User: How does this starting nanobody sit on its target, a bacterial MoaD/ThiS family protein?

Target: MKIQAKSFFTVLSGGRPTIKVFDMPEGTTAEEVIREMKIDMSDGAIILINGRPSNEKSVLREGDDFAVMPPVSAA

Starting nanobody: QVQLQESGGGLVQAGGSLRLSCVASGRIDDDNFMVWFRQAPGKERKFVAAIFRTLPWLAESVKGRFTISRDNAKNTVHLQMNSLKPEDTAVYYCHSISIRTEGDYWGKGTQVTVSS

Computed backbone of the complex, before any changes:
């Protein structure tokens, strides 16, 4: 199963989003993709699958759009 | 296809305020991550602020001074810059990144100059 994932964590350090394609087993969860992206979630993260808010246990399917963002800042 | 246009830059004295706008000519929906970067002469482009839907992010150097907001009805993102310092002098760029598609778009930039 091919998953295209975008991480927006790198934008906060002045970079571009990280885009990676993973070949993962069927039944792969969002937290497993985040682990493969080597993203530190200790302060939390915002997870979107097909633009919809999701959680780390959400199961991905072939062709899903996956995005992960850092926790928001207090303005 | 999206084109971004920044406006609101100019010359201002330290302690002053400016409000930048970034207007999209094409459709920017709520699946677009909108970012302000700035670049001073001879320096790397640096993150300033971002907004996704209603969720804001701010660089530490601008927290408490800058605010980001979005007006979806006008396809516009605003950066309110208060308590400006000479180190805020830069060209400010608007950037749009879709979480769904592969394209990203940059504006041409607007100059902000803060005099002592």

Advisor: The structures and binding outcomes described here all come from a predictive model, not from measurement. Numbering runs sequentially along each chain rather than by an antibody scheme.

In CDR1, Phe33 lies against target Phe8 and Met69. In CDR2, Phe52 meets target Leu48 and Met69, Arg53 hydrogen bonds to the backbone of target Gly51, and Trp57 settles among target Leu12, Ile46, Met69, Pro70 and Val72. CDR3 makes backbone hydrogen bonds to target Lys6 and brings Ile97 and Ile99 against target Phe8, while its Arg100 and Asp104 form salt bridges with target Asp65 and Arg16, respectively. Framework Phe47 covers target Val11 and Leu12.

User: What does Arg53Ser in the binder's CDR2 do?

Advisor: This design is predicted to bind more weakly, so the starting design stays. Arginine reaches the backbone of target Gly51, whereas serine, probably too short, finds no lasting partner. Binder Arg100 also loses its contact with target Asn50 and its salt bridge with Asp65.

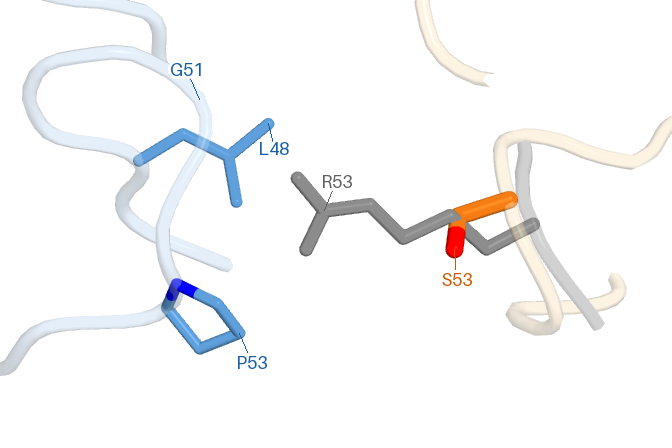
Arg53Ser near target Leu48, Gly51 and Pro53, with the old side chain gray, the new one orange and target residues blue. In every panel, a dashed line is a polar contact in that particular model; some don't hold up in repeat predictions, and the text doesn't count them.

User: What about Phe33Tyr in CDR1 with Phe52Leu in CDR2?

Advisor: By the model, this design is far less likely to bind, and neither substitution is kept. The phenylalanines cover target Phe8, Leu48 and Met69, but the variant cannot be placed reliably, so its contacts are unknown. Adding a hydroxyl and removing a ring could each disturb the fit to this nonpolar patch.

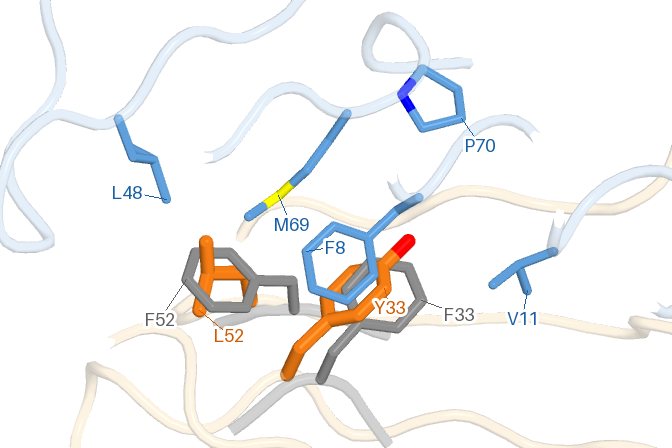
Phe33Tyr and Phe52Leu with target Phe8, Leu48 and Met69.

User: How does Leu58Ile in CDR2 fare?

Advisor: It is predicted to bind more tightly and becomes the best design so far. Leucine only grazes target Ser73, while isoleucine makes a backbone hydrogen bond to it. Branching closer to the main chain may position the loop for that bond.

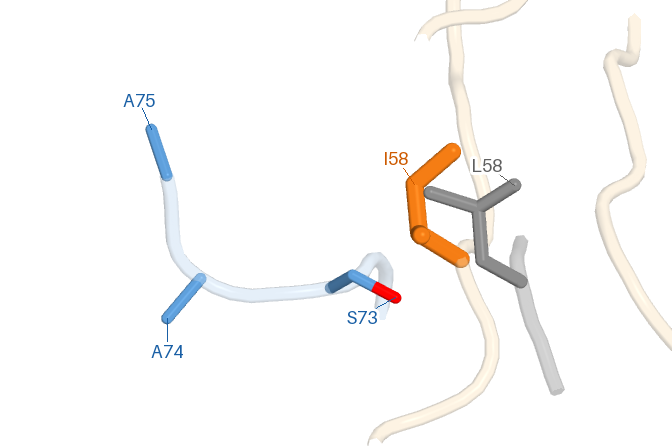
Leu58Ile beside target Ser73, Ala74 and Ala75.

User: What happens on adding Phe33Arg, Phe52Trp and Leu55Ile?

Advisor: Binding becomes far less likely, by the model, and all three are dropped. The old residues touch target Phe8, Leu48, Met69 and Val72, while the variant has no dependable placement. A charge at 33 or extra bulk at 52 may suit this nonpolar surface poorly, but the effects cannot be separated.

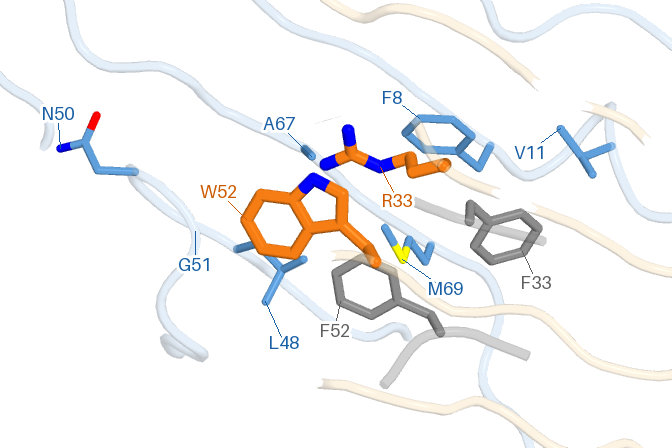
Phe33Arg and Phe52Trp with target Phe8, Val11, Leu48 and Met69.

User: And Phe33Trp together with Arg100Phe in CDR3?

Advisor: The prediction is tighter binding, making this the best design so far. Trp33 keeps target Phe8 and Met69, and its larger ring also reaches Val11 and Pro70. Arg100, which by now only brushes target Lys6 and Asn50, gives way to a phenylalanine that rests against target Gly51 and Asp65 and makes a backbone hydrogen bond to Lys6. Binder Pro56 loses its backbone bond with target Ser73. Broader packing plausibly outweighs that loss, though neither substitution can take sole credit.

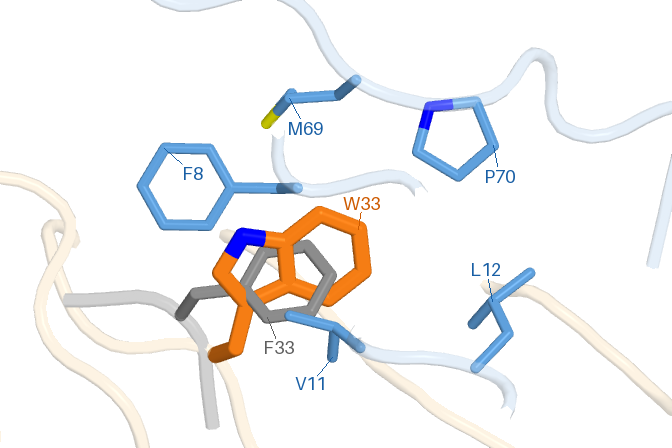
Phe33Trp among target Phe8, Val11, Met69 and Pro70.

User: From there, what do Trp33Tyr and CDR3's Asp104Glu do?

Advisor: The design is predicted to bind far more weakly and is set aside. Tyr33 retains target Phe8 and Met69 but gives up Val11 and Pro70, and binder Phe100 loses its bond to target Lys6. Glu104 preserves the salt bridge with target Arg16, so the smaller ring at 33 is the likelier cause.

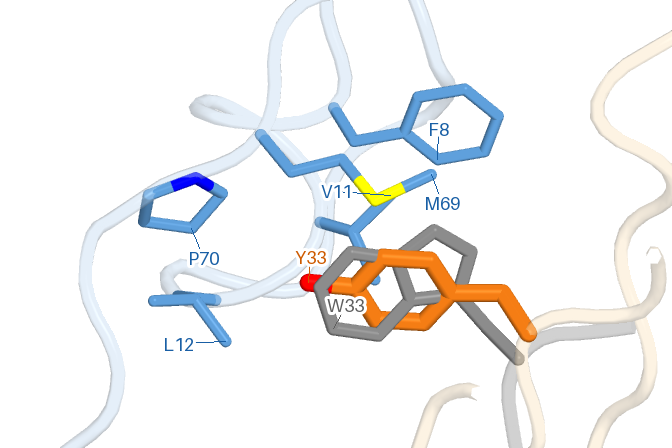
Trp33Tyr among target Phe8, Val11, Met69 and Pro70.

User: What about Arg53Asp with Ile97Tyr and Ile99Leu in CDR3?

Advisor: Much weaker binding is predicted, so none carries forward. Asp53 lacks arginine's bond to target Gly51. Tyr97 trades target Val11 for Arg16 while keeping Pro17, and Leu99 stays on target Phe8 without the backbone bond to Lys6. The whole binder shifts, with Trp57 losing its packing against target Pro71 and Phe100 its bond to target Lys6, so the cause is hard to assign.

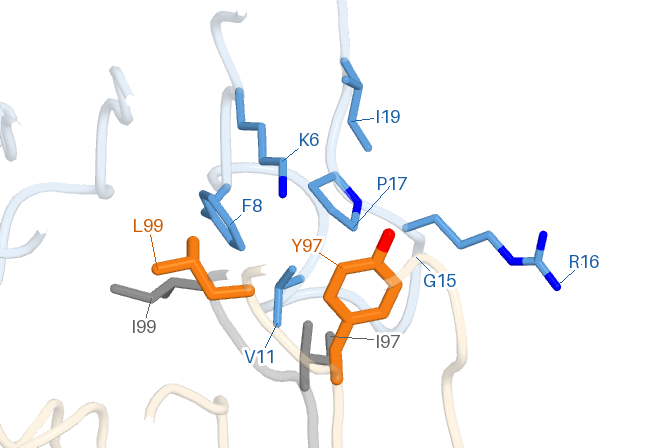
Ile97Tyr and Ile99Leu with target Lys6, Phe8, Val11, Arg16 and Pro17.

User: How does Trp33Tyr do when paired with Ile99Glu?

Advisor: The model makes this design far less likely to bind, and it is discarded. No trustworthy arrangement emerges to compare with the old one, where both Trp33 and Ile99 touch target Phe8. Burying a carboxylate beside that ring could be costly, on top of any loss from shrinking residue 33.

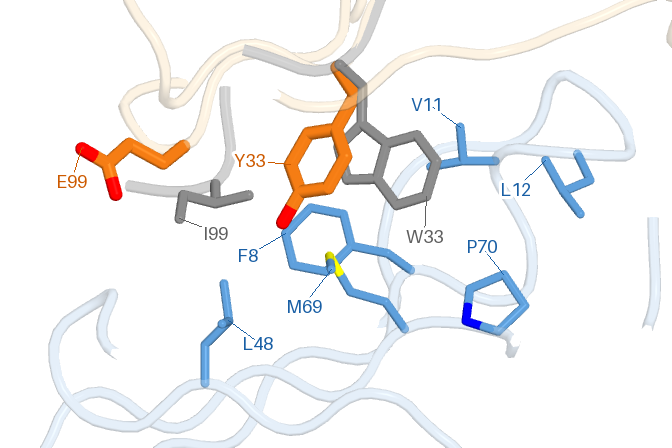
Trp33Tyr and Ile99Glu laid onto the earlier design's pose, with target Phe8, Val11, Leu48 and Met69.

User: And Ile99Leu with Asp104Tyr?

Advisor: Predicted binding is about the same, so the best design so far stands. Leu99 keeps isoleucine's contacts with target Lys6 and Phe8 and adds Leu48. Tyr104 replaces the salt bridge to target Arg16 with packing against Arg16 and Pro17, while binder Trp57 loses packing against target Pro71. The gains and losses may cancel.

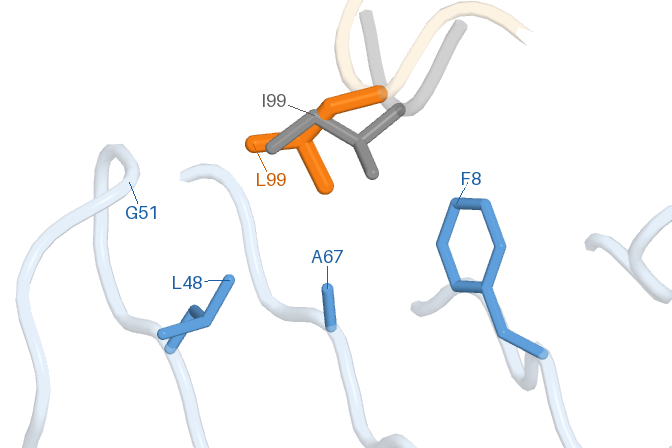
Ile99Leu near target Phe8, Leu48, Gly51 and Ala67.

User: What does Arg53Asp do alone?

Advisor: It is predicted to bind far more weakly, and Arg53 stays. The hydrogen bond to the backbone of target Gly51 disappears, and aspartate makes no stable contact. Binder Ile58 regains a backbone bond to target Ser73, evidently without compensating. Like serine, aspartate is short, and its negative charge may also be unwelcome near backbone carbonyl oxygens.

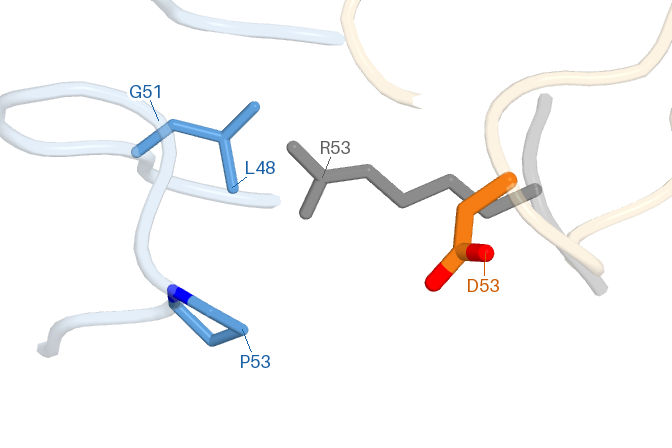
Arg53Asp near target Leu48, Gly51 and Pro53.

User: What about one substitution in each CDR: Asn32Thr, Ile58Leu and Gly103Glu?

Advisor: This design is more likely to bind, by the model, and becomes the best design so far. Positions 32 and 103 have no persistent target contact before or after, and 58 goes from grazing target Ala75 to grazing Ser73. The gain appears at binder Glu102, which now lies against target Lys6, forms a salt bridge with it and makes a backbone hydrogen bond to target Arg16. Replacing the flexible glycine next door may reshape CDR3, though that substitution is not isolated.

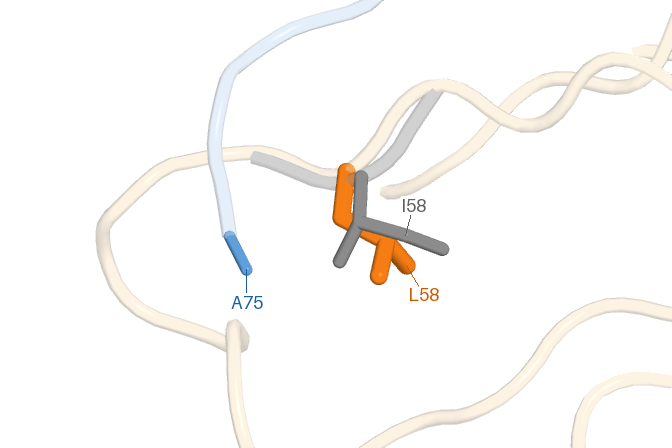
Ile58Leu beside target Ala75.

User: How does Pro56Ile in CDR2 compare?

Advisor: Predicted binding is essentially unchanged, and proline stays. Proline only skims target Val72, and isoleucine does little more with Val72 and Ser73, while binder Trp57 loses target Ile46. The side chain at 56 seems to contribute little.

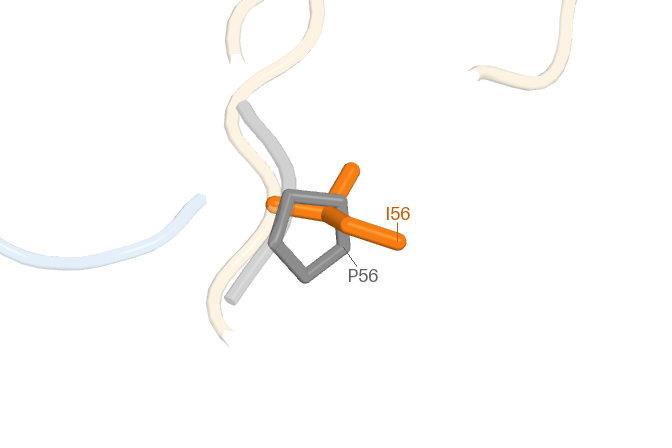
Pro56Ile, with no target residue near enough to draw.

User: What happens with Ile99Asn?

Advisor: Far weaker binding is predicted, so it is not kept. Asparagine preserves both the backbone bond to target Lys6 and the contact with Phe8. Elsewhere, though, binder Trp33 loses target Pro70, binder Phe52 loses target Leu48, and binder Phe100 loses its bond to target Lys6. A polar amide in these nonpolar surroundings probably pays for shedding water and unsettles its neighbours.

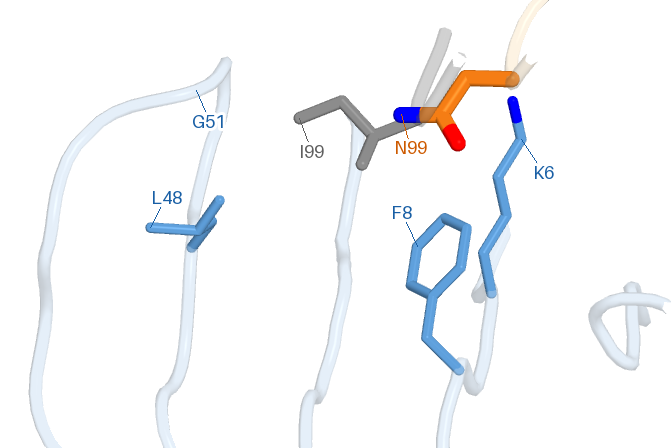
Ile99Asn with target Lys6, Phe8, Leu48 and Gly51.

User: And Arg53Asn, Ile97Val and Ser98His together?

Advisor: The design is less likely to bind, by the model, and is dropped. In CDR3, Val97 keeps target Val11 and Pro17, and His98 loses only serine's faint touch on target Phe8. Asn53 lacks the bond to target Gly51, a plausible cause given the other replacements of this arginine.

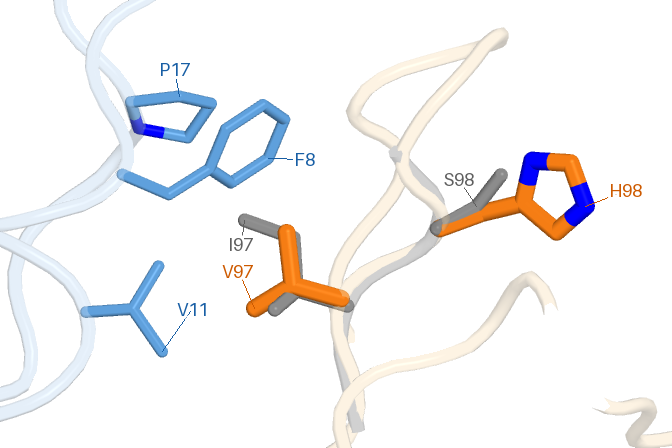
Ile97Val and Ser98His near target Phe8, Val11 and Pro17.

User: What do Phe52Tyr, Leu55Lys and Phe100Tyr do?

Advisor: Together they are predicted to bind much more weakly, and none is retained. Tyr52 still meets target Leu48 and Met69, while Lys55 leaves target Val72 for Ile46. Tyr100 loses phenylalanine's backbone bond to target Lys6 and its contact with Asn50, and only brushes Lys6, Gly51 and Asp65. All three add polarity, which may be unfavorable here, but the clearest loosening is at 100.

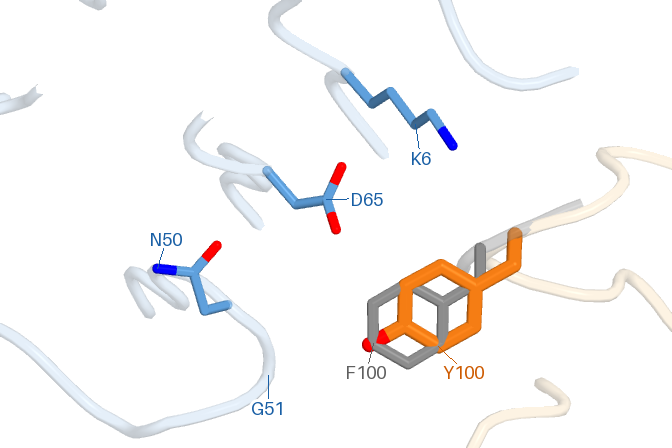
Phe100Tyr with target Lys6, Asn50, Gly51 and Asp65.

User: What about Val35Thr in CDR1 with Ile99Leu?

Advisor: This pair is predicted to bind more tightly, giving a new best design so far. Thr35 sits against target Val11, which valine only grazes, and Leu99 keeps the contacts with target Lys6 and Phe8. In the binder's framework, Phe37 and Phe47 gain target Val11, and Arg45 hydrogen bonds to the backbone of target Gly14. In exchange, Phe37 leaves target Leu12 and Ser13, and binder Trp33 leaves target Pro70. A closer fit around Val11 may explain the gain, although neither substitution appears alone.

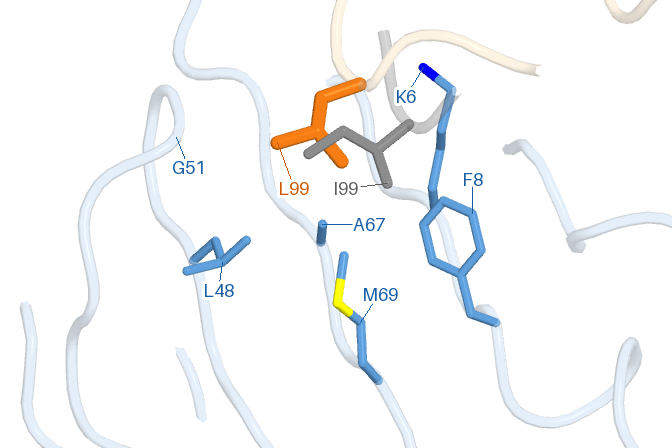
Ile99Leu with target Lys6, Phe8, Leu48 and Met69.

User: How do Leu55Ile and CDR3's Thr101Gln fare?

Advisor: The design is about as likely to bind, by the model, so neither is adopted. Gln101 keeps threonine's backbone hydrogen bond to target Lys6, which need not depend on the side chain. Leu55 rests on target Val72, whereas Ile55 only skims it and Ile46. Binder Trp57 trades target Val72 for Ile46, apparently at little net cost.

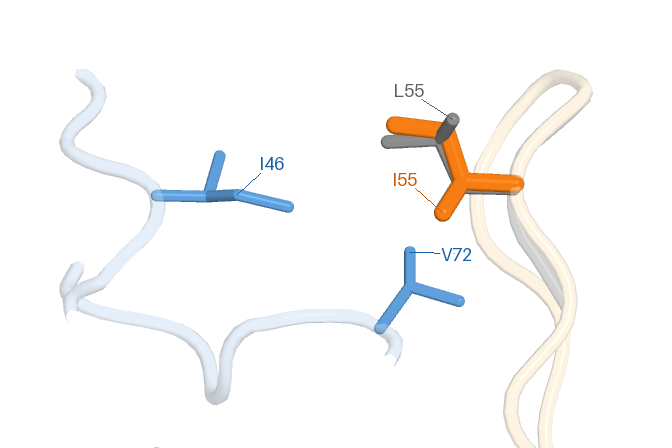
Leu55Ile near target Ile46 and Val72.

User: Which design is best overall?

Advisor: It is the one that adds Val35Thr and Ile99Leu, and it is predicted to bind far more tightly than the start, with a confidently modelled interface. It also carries Asn32Thr, Phe33Trp, Arg100Phe and Gly103Glu, with position 58 back to leucine.

Final nanobody: QVQLQESGGGLVQAGGSLRLSCVASGRIDDDTWMTWFRQAPGKERKFVAAIFRTLPWLAESVKGRFTISRDNAKNTVHLQMNSLKPEDTAVYYCHSISLFTEEDYWGKGTQVTVSS

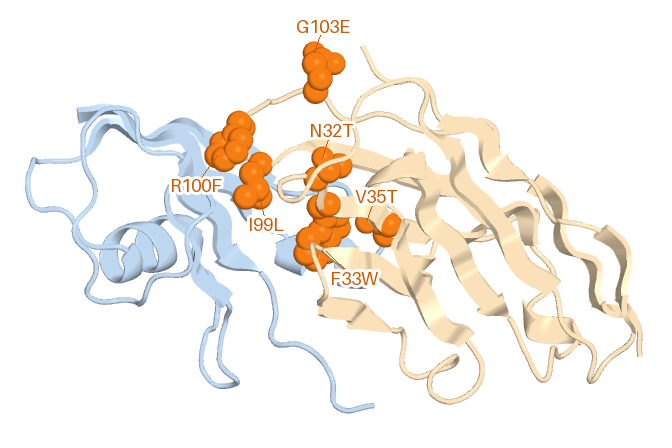
The final complex, with the target pale blue, the binder pale orange and side chains that differ from the start as orange spheres.

User: What does this target want from a binder?

Advisor: The predictions favor nonpolar cover for target Phe8, Val11, Leu48 and Met69, with tryptophan at binder position 33, phenylalanine at 52, and leucine or isoleucine at 99. Binder Thr35, Phe37 and Phe47 gather around target Val11, while binder Trp57, never varied, lies along target Met69, Pro70 and Val72.

They also favor arginine at 53 to reach the backbone of target Gly51, phenylalanine at 100 beside target Asn50 and Asp65, and a CDR3 that keeps its backbone hydrogen bonds to target Lys6. Binder positions 56, 101 and 104 appear more tolerant.

The clearest things to avoid are a short or acidic residue at 53 and a polar one at 99. Tyrosine or arginine at 33, replacements for Phe52, lysine at 55 and tyrosine at 100 also accompany much weaker predicted binding, though only in combination with other substitutions.